# Side-chain swaps in a nanobody against synaptotagmin

The target is synaptotagmin.

Target sequence: MIKADPYVKIHLMQNGKRLKKKKTTIKKNTLNPYYNESFSFEVPFEQIQKVQVVVTVLDYDKIGKNDAIGKVFVGYNSTGAELRHWSDMLANPRRPIAQWHTLQVEEEVDAMLAVKK

Starting nanobody, numbered sequentially rather than by an antibody scheme: DVQLQESGGGSVQAGGSLTLSCTASGLVFNLAFLGWYRQAPGKERELIATIFRGDVPVYKDSVQGRFIITRDNTGDNTKSTVTLQMNRLKPEDTAVYYCNTLSRLSGEETWGQGTRVTVSS

Structure prediction before any mutation:
Amino acid sequence: MIKADPYVKIHLMQNGKRLKKKKTTIKKNTLNPYYNESFSFEVPFEQIQKVQVVVTVLDYDKIGKNDAIGKVFVGYNSTGAELRHWSDMLANPRRPIAQWHTLQVEEEVDAMLAVKK
Amino acid sequence: DVQLQESGGGSVQAGGSLTLSCTASGLVFNLAFLGWYRQAPGKERELIATIFRGDVPVYKDSVQGRFIITRDNTGDNTKSTVTLQMNRLKPEDTAVYYCNTLSRLSGEETWGQGTRVTVSS
Repeated sequence: MIKADPYVKIHLMQNGKRLKKKKTTIKKNTLNPYYNESFSFEVPFEQIQKVQVVVTVLDYDKIGKNDAIGKVFVGYNSTGAELRHWSDMLANPRRPIAQWHTLQVEEEVDAMLAVKK
Repeated sequence: DVQLQESGGGSVQAGGSLTLSCTASGLVFNLAFLGWYRQAPGKERELIATIFRGDVPVYKDSVQGRFIITRDNTGDNTKSTVTLQMNRLKPEDTAVYYCNTLSRLSGEETWGQGTRVTVSS
């Protein structure tokens, strides 16, 4: 019950459409997973105001549907630390930028993204 | 629901400077960004500088270090002004410059009418 098999999905989104999807490996039986994985997305500069990078943490369930543990996005219509991360990344294209983000309830994030589950 | 008004275009010799201004009026607190595009003759319109709500500027590589975008924080929720200080201008900066924004509420883009900048060699 308190055990999870977490993994992360990352979507590049624009206008409610999923343009690209990436996912991590699944870490078994942990509530504190560590991933040392990187993914790249190519986005034309003219589109940076309109795209979103959506990060979903899921609990893998081999019998049923995978449940979202939480979700967050950066980019279009983000605020606070999420917008700061996006903006700082774009302003400093040759430097890696790390940011803590707090996962939010999937349904609330989906309402902001206009994405159906 | 905003209106955009640009000003400051004109002609200048290479190496010179110009300052463009864009005033957004209306429901300005709902804007996702304010930014500048330009369109040179025979070219596609290109984004050159934008400023997000957190006042972090972002520039296209071709203007980085020469152009400075700033937003005037007036405290009046009916107007917002964004300036583009253009320094060390080159003939290839010749274009019509457009101000642009996107409403967070409606998702509608709004464009200004454009202001022409001509840089002579």

Every structure and binding effect here is a computational prediction, and none has been measured.

## The CDR1 and CDR2 surface

The starting nanobody is the current lead, and the first variant applies p.Leu31Tyr to a CDR1 leucine with no consistent target contact. The predicted effect on binding is unfavorable. The variant cannot be placed reliably on the target, so no contacts explain the loss.

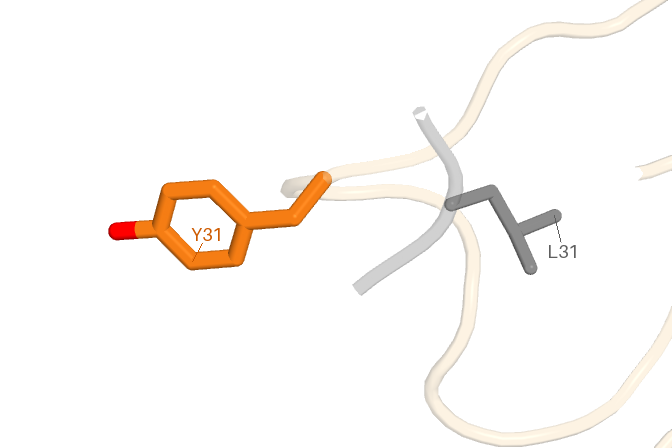
Close-up of p.Leu31Tyr overlaid on the earlier pose, with the old side chain gray, the new one orange, and no target residue (otherwise blue) near enough to draw. Here and below, any dashes link polar atoms that lie close in one sampled model; the text follows the consensus of the predictions, so the two can differ.

Next come p.Val58Met and p.Tyr59Ile in CDR2. Val58 rests against target Phe45 and Leu90, while Tyr59 only grazes Phe45. The computed call is weaker binding than the current lead. No convincing pose emerges. A flexible methionine may fit that hydrophobic patch less neatly than valine, but either swap could be responsible.

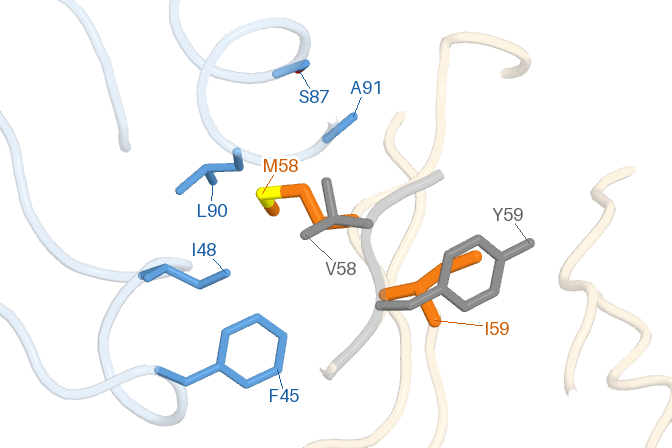
The p.Val58Met and p.Tyr59Ile swaps on the earlier pose, near target Phe45, Ile48 and Leu90.

A variant combines p.Ala32Tyr, p.Arg53Asp and p.Val58Ile. Ala32 sits against target Tyr76, Arg53 brushes target Leu83, and Val58 meets target Phe45 and Leu90. The prediction is that these swaps may make a less potent binder. Its placement is uncertain, and the effect of added bulk cannot be separated from that of the charge reversal.

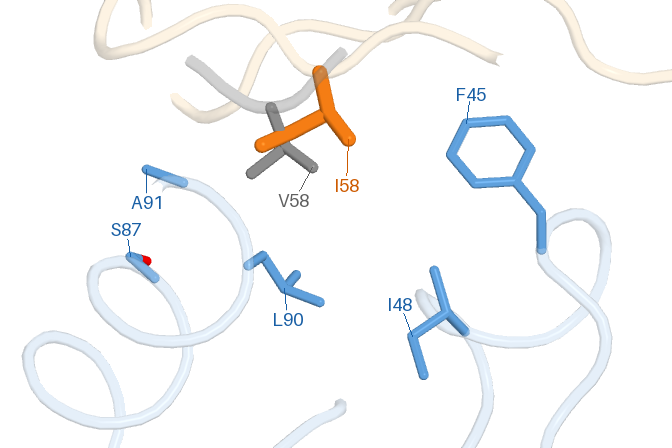
The p.Val58Ile swap beside target Phe45, Ile48 and Leu90.

The swaps p.Phe29Tyr and p.Asp55Ser change a CDR1 and a CDR2 residue, neither in steady contact with the target. In the model, they seem to hurt binding badly. There is no dependable pose to explain why, though residues outside an interface can influence loop shape.

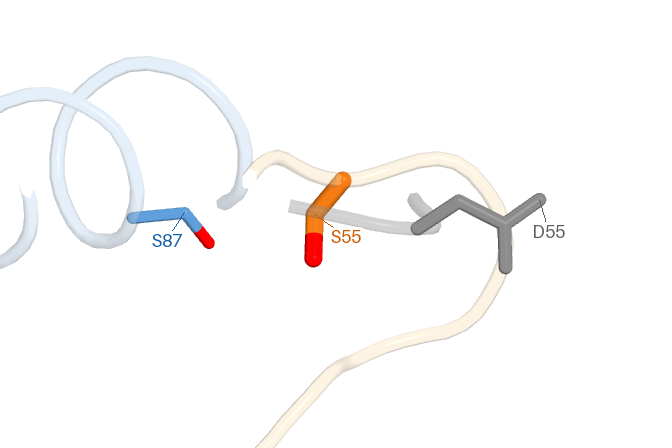
The p.Asp55Ser swap on the earlier pose, near target Ser87.

## Target Gln49 and the neighboring helix

The next variant carries p.Thr50Gln, p.Tyr59Trp and p.Arg104Tyr. Thr50 lies against target Gln49 and hydrogen-bonds to it, Tyr59 skims target Phe45, and Arg104 in CDR3 hydrogen-bonds to target Asn77. The binder's predicted grip is greatly loosened. No clear pose results. Disturbing two hydrogen-bonding side chains at once is a plausible cause, as is the bulkier tryptophan.

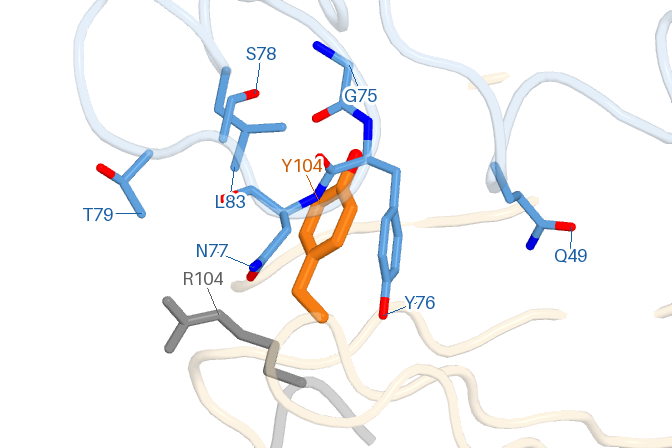
The p.Arg104Tyr swap on the earlier pose, among target Tyr76, Asn77 and Leu83.

Now take p.Phe33Leu, p.Phe52Leu and p.Gly107Thr. Phe33 contacts target Gln49, Phe52 lies on Leu83, Trp86 and Leu90 of a target helix, and Gly107 just reaches target Tyr76. Relative to the current lead, the modelled interaction is weaker. The binding geometry is unresolved, but losing two aromatic rings may leave too little surface for packing.

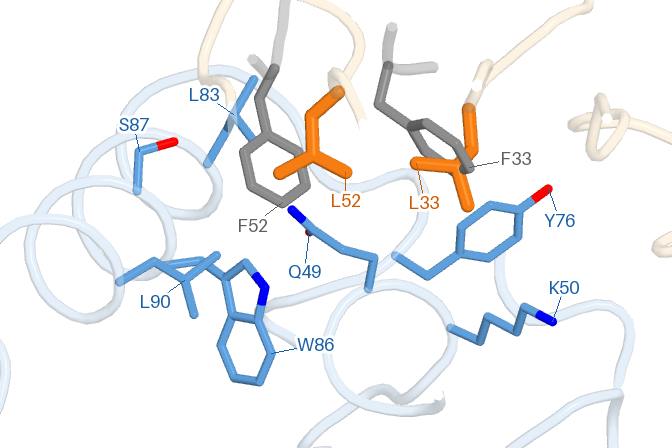
The p.Phe52Leu and p.Phe33Leu swaps with target Gln49, Leu83, Trp86 and Leu90.

On its own, p.Phe52Val replaces the ring covering those three helix residues. Its predicted effect is strongly unfavorable. Although there is no trustworthy pose to inspect, this single swap shows that Phe52 matters to the modelled interface. Valine is probably too short to span the hydrophobic face of the helix.

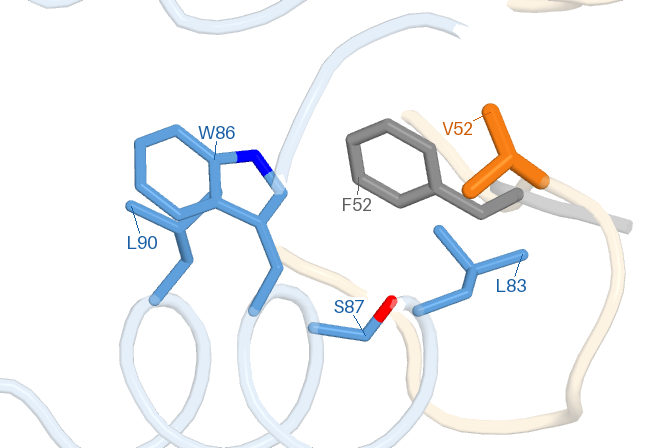
The p.Phe52Val swap on the earlier pose, facing target Leu83, Trp86, Ser87 and Leu90.

The pair p.Gly54Phe and p.Tyr59Leu alters two marginal contacts: Gly54 with target Leu83 and Arg84, and Tyr59 with target Phe45. The computed call is essentially unchanged binding, so the current lead stays. Phe54 settles against target Gly80 and Leu83, while Leu59 still only grazes Phe45. The extra packing may be worth little, or a cost elsewhere may cancel it.

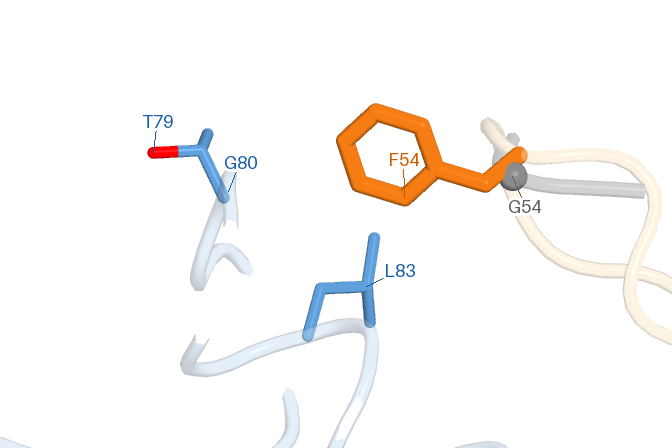
The p.Gly54Phe swap beside target Thr79, Gly80 and Leu83.

With p.Thr50Gly and p.Tyr59Lys, the binder gives up the side chain bonded to target Gln49 and puts a charge where tyrosine brushed target Phe45. This may leave it less potent, according to the prediction. The pose is uncertain. Glycine could leave a gap or make the backbone too mobile, but the lysine cannot be cleared of blame.

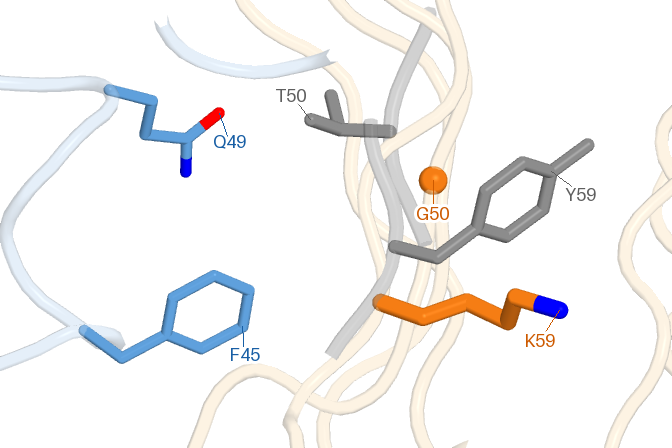
The p.Thr50Gly and p.Tyr59Lys swaps with target Phe45 and Gln49.

Another variant joins p.Thr50Val, p.Phe52Tyr and p.Arg104Asn, at positions touching the target's Gln49, hydrophobic helix face and Asn77, respectively. The combination seems to hurt predicted binding severely. No reliable placement is found. Valine lacks threonine's hydrogen-bonding hydroxyl, while tyrosine brings a hydroxyl to a greasy patch, and either could contribute alongside the shortening at 104.

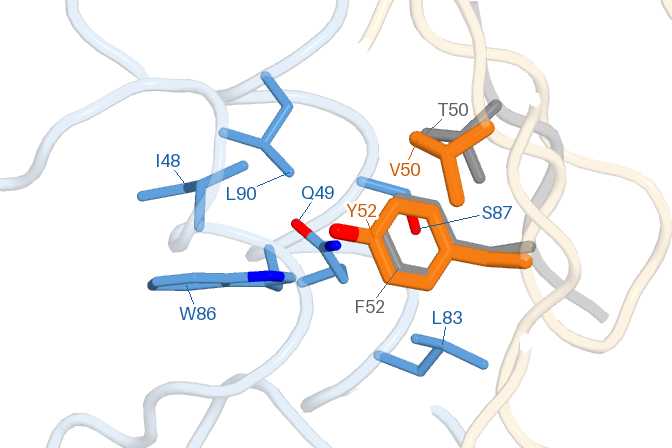
The p.Phe52Tyr and p.Thr50Val swaps with target Gln49, Leu83, Trp86 and Leu90.

The binder is next altered by p.Phe33Leu, p.Phe52Tyr and p.Gly54Ser. Phe33 meets target Gln49, Phe52 covers the helix face, and Gly54 skims target Leu83 and Arg84. The modelled grip is much looser, again without a settled pose. Both variants containing Tyr52 fare very poorly, which casts suspicion on its hydroxyl, though neither isolates it.

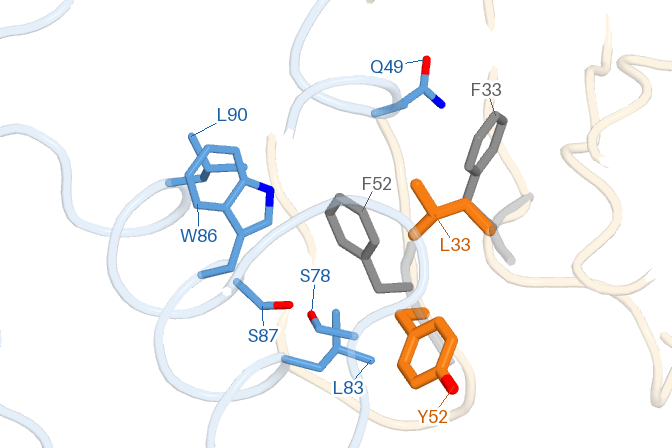
The p.Phe52Tyr and p.Phe33Leu swaps on the earlier pose, near target Gln49, Trp86 and Leu90.

## CDR3 at the target's Tyr76 loop, and the CDR2 tip

Still on the starting sequence, p.Arg104Leu removes the arginine that hydrogen-bonds to target Asn77. Relative to the current lead, the predicted interaction is stronger, and this variant takes over. Leu104 nestles against target Tyr76 and Leu83, and its backbone hydrogen-bonds to the backbone of Asn77. A compact hydrophobic side chain probably suits those neighbors better than a long, charged one.

The pose also shifts. Binder Leu31, Phe33 and Val56 pick up target Leu83, Leu90 and Pro93, respectively. Meanwhile binder Phe52 leaves target Leu83 and Trp86, and binder Leu47 leaves target Glu46.

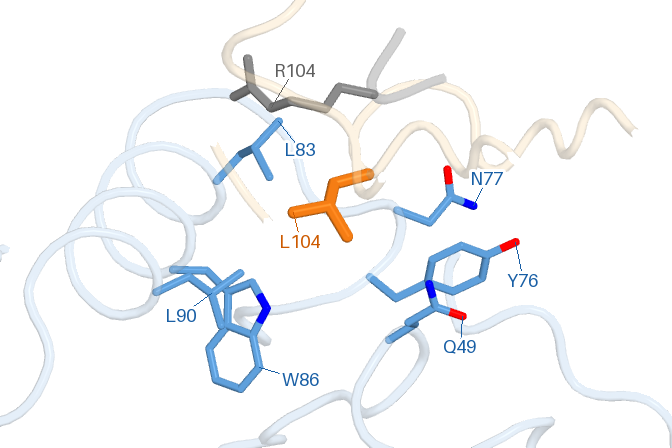
The p.Arg104Leu swap, with the old binder overlaid on the new pose, near target Tyr76, Asn77 and Leu83.

On that background, p.Val56Thr puts a hydroxyl in place of a methyl on a residue resting against target Ala91 and Pro93. The computed effect is unfavorable. Thr56 scarcely reaches Pro93. Binder Arg53 gains a hydrogen bond to the target Ser87 backbone, but Leu31 loses target Leu83, and Leu104 loses target Tyr76 and its bond to Asn77. Poorer packing at 56 may unsettle the other loops in this setting.

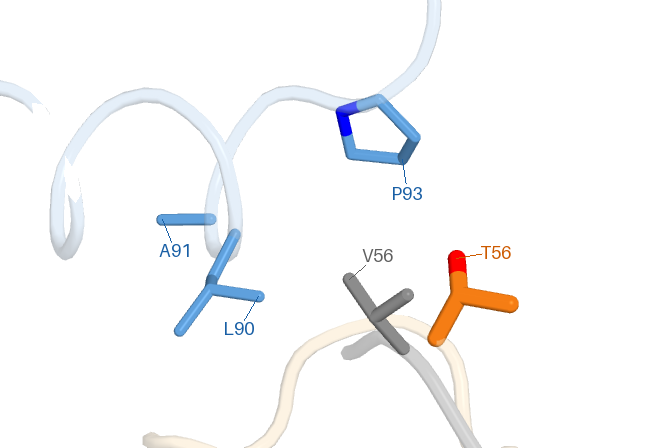
The p.Val56Thr swap beside target Leu90, Ala91 and Pro93.

The following variant pairs p.Val56Thr with p.Gly107Ile. Val56 lies on target Ala91 and Pro93, and Gly107 makes a backbone hydrogen bond to target Tyr76. The computed call is improved binding, so both swaps join the current lead.

Ile107 reaches across target Tyr76, Asn77 and Lys117, and Thr56 holds target Pro93. Binder Phe52, Val58 and Leu104 gain target Ala91, Ile48 and Trp86, respectively, although Leu104 gives up Tyr76 and Asn77 and binder Thr50 stops packing against target Gln49. Since p.Val56Thr alone is unfavorable, the gain points to isoleucine, which likely covers surface that glycine leaves bare.

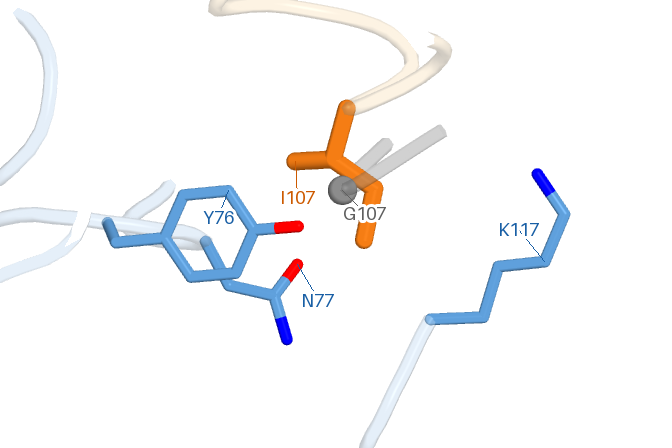
The p.Gly107Ile swap against target Tyr76, Asn77 and Lys117.

Then p.Thr56Val and p.Ile107Gly undo that pair, accompanied by p.Glu109Asp. Thr56 touches target Pro93, Ile107 covers target Tyr76, Asn77 and Lys117, and Glu109 forms a salt bridge with target Lys50. The model suggests that this may render the binder less potent. The pose moves, Val56 meets target Ser87, and Gly107 has no stable contact. Asp109 keeps the salt bridge, so the missing isoleucine is the likeliest cause, though it is not isolated.

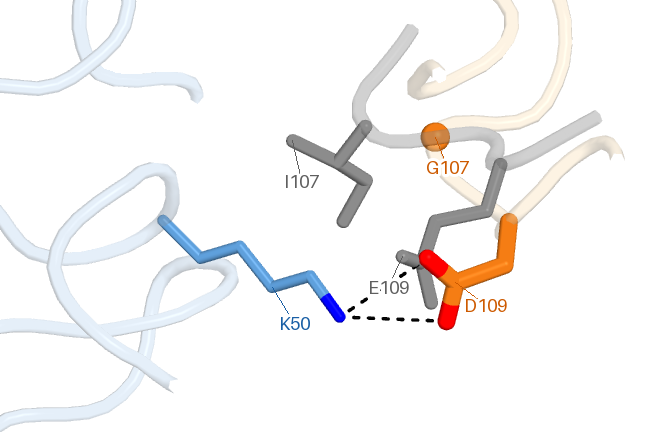
The p.Ile107Gly and p.Glu109Asp swaps, with the old binder overlaid on the new pose and target Lys50 drawn.

## Along the target helix, Leu83 to Ala91

Next are p.Leu31Tyr, p.Arg53Thr and p.Val58Tyr. In the current lead, Leu31 grazes target Ser87, Arg53 leans on target Ala91, and Val58 contacts target Phe45 and Ile48. Together they seem to help predicted binding, and all three are carried forward.

Tyr31 lies on target Leu83 and Ser87, Tyr58 packs against target Leu90 and hydrogen-bonds to its backbone, and Thr53 only brushes target Ala91. Binder Thr56 gains a bond to the Ala91 backbone, and Leu104 trades target Trp86 for Tyr76. At target Gln49, binder Leu47 gains contact while Thr50 loses its hydrogen bond. The tyrosines plausibly cover the helix better, but no single swap can take the credit. Because p.Leu31Tyr alone sets back the starting design, any benefit from it probably depends on the shifted pose or its companions.

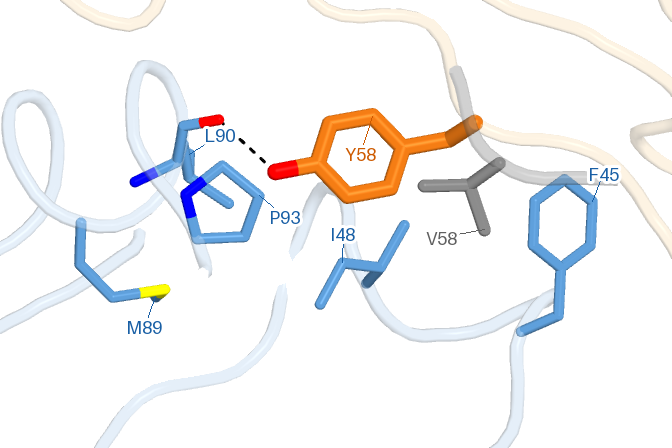
The p.Val58Tyr swap among target Phe45, Ile48, Met89, Leu90 and Pro93.

The binder is then altered by p.Tyr31Arg, removing the ring from target Leu83 and Ser87. Its predicted grip loosens sharply. Arg31 touches and hydrogen-bonds to Ser87 and forms a salt bridge with target Asp88, and binder Thr50 regains its bond to target Gln49. However, position 31 no longer covers Leu83. Polar contacts must compete with water, and here they probably fail to repay the lost aromatic packing.

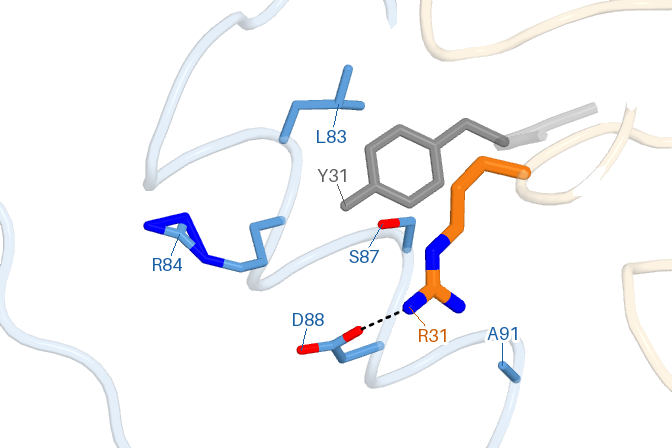
The p.Tyr31Arg swap near target Leu83, Ser87 and Asp88.

## The CDR3 edge by target Lys117

In p.Gly54Ala with p.Ile107Gln, the glycine has no steady partner, while the isoleucine spans target Tyr76, Asn77 and Lys117. Relative to the current lead, the computed interaction is weaker. Ala54 finds no partner either, and Gln107 keeps Tyr76 and Asn77 but misses Lys117. Binder Thr56 and Tyr58 lose their hydrogen bonds to the target backbone, although Thr50 recovers its bond to target Gln49. Alanine may distort the CDR2 turn, but glutamine could share the blame.

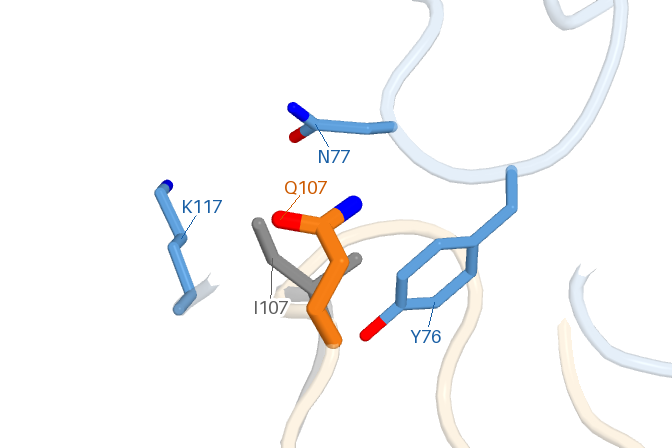
The p.Ile107Gln swap beside target Tyr76, Asn77 and Lys117.

The same p.Ile107Gln swap also comes paired with p.Glu108Gln, which neutralizes a residue lacking any consistent target contact. The predicted effect is about nil, and the current lead stays. Gln107 now covers all three of isoleucine's partners, while Gln108 remains unengaged. This suggests that reach matters more at 107 than strict hydrophobicity, and that Ala54 may explain the previous loss, unless Gln108 is compensating here.

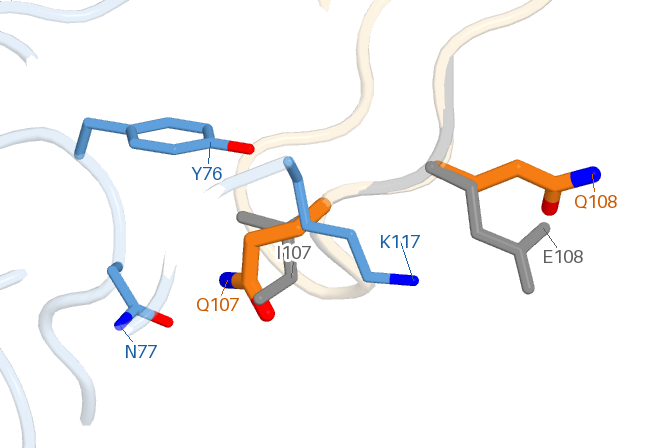
The p.Ile107Gln and p.Glu108Gln swaps with target Tyr76, Asn77 and Lys117.

## The whole interface

The best design carries p.Leu31Tyr, p.Arg53Thr, p.Val56Thr, p.Val58Tyr, p.Arg104Leu and p.Gly107Ile. It is predicted to bind far better than the start, with a confidently modelled interface.

Final sequence: DVQLQESGGGSVQAGGSLTLSCTASGLVFNYAFLGWYRQAPGKERELIATIFTGDTPYYKDSVQGRFIITRDNTGDNTKSTVTLQMNRLKPEDTAVYYCNTLSLLSIEETWGQGTRVTVSS

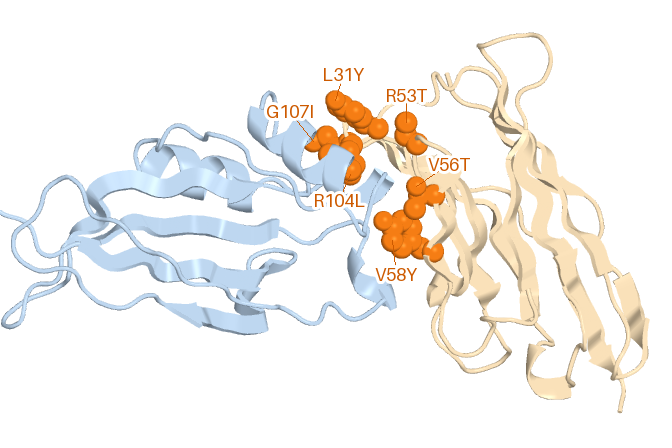
The final complex, with the target pale blue, the binder pale orange and side chains that differ from the start as orange spheres.

The predictions favor aromatic coverage of the target helix from Leu83 to Ala91, supplied by binder Tyr31, Phe33, Phe52 and Tyr58, with Thr56 and Tyr58 hydrogen-bonding to the backbone at its end. In CDR3, they favor leucine at 104 against target Tyr76 and Leu83, and a side chain at 107 large enough to span target Tyr76, Asn77 and Lys117.

Binder Tyr37, Leu47 and Leu102 surround target Gln49, while binder Lys60 and Glu109 form salt bridges with target Glu46 and Lys50. Of these binder positions only 109 is ever varied, so their importance is inferred from the structure.

The predictions argue most directly against shrinking Phe52 to valine or replacing Tyr31 with arginine. Combinations that change Phe33 or Thr50, or put tyrosine at 52, also fare poorly. Overall, they favor keeping broad packing over trading it for a salt bridge, and retesting a swap once its surroundings have changed.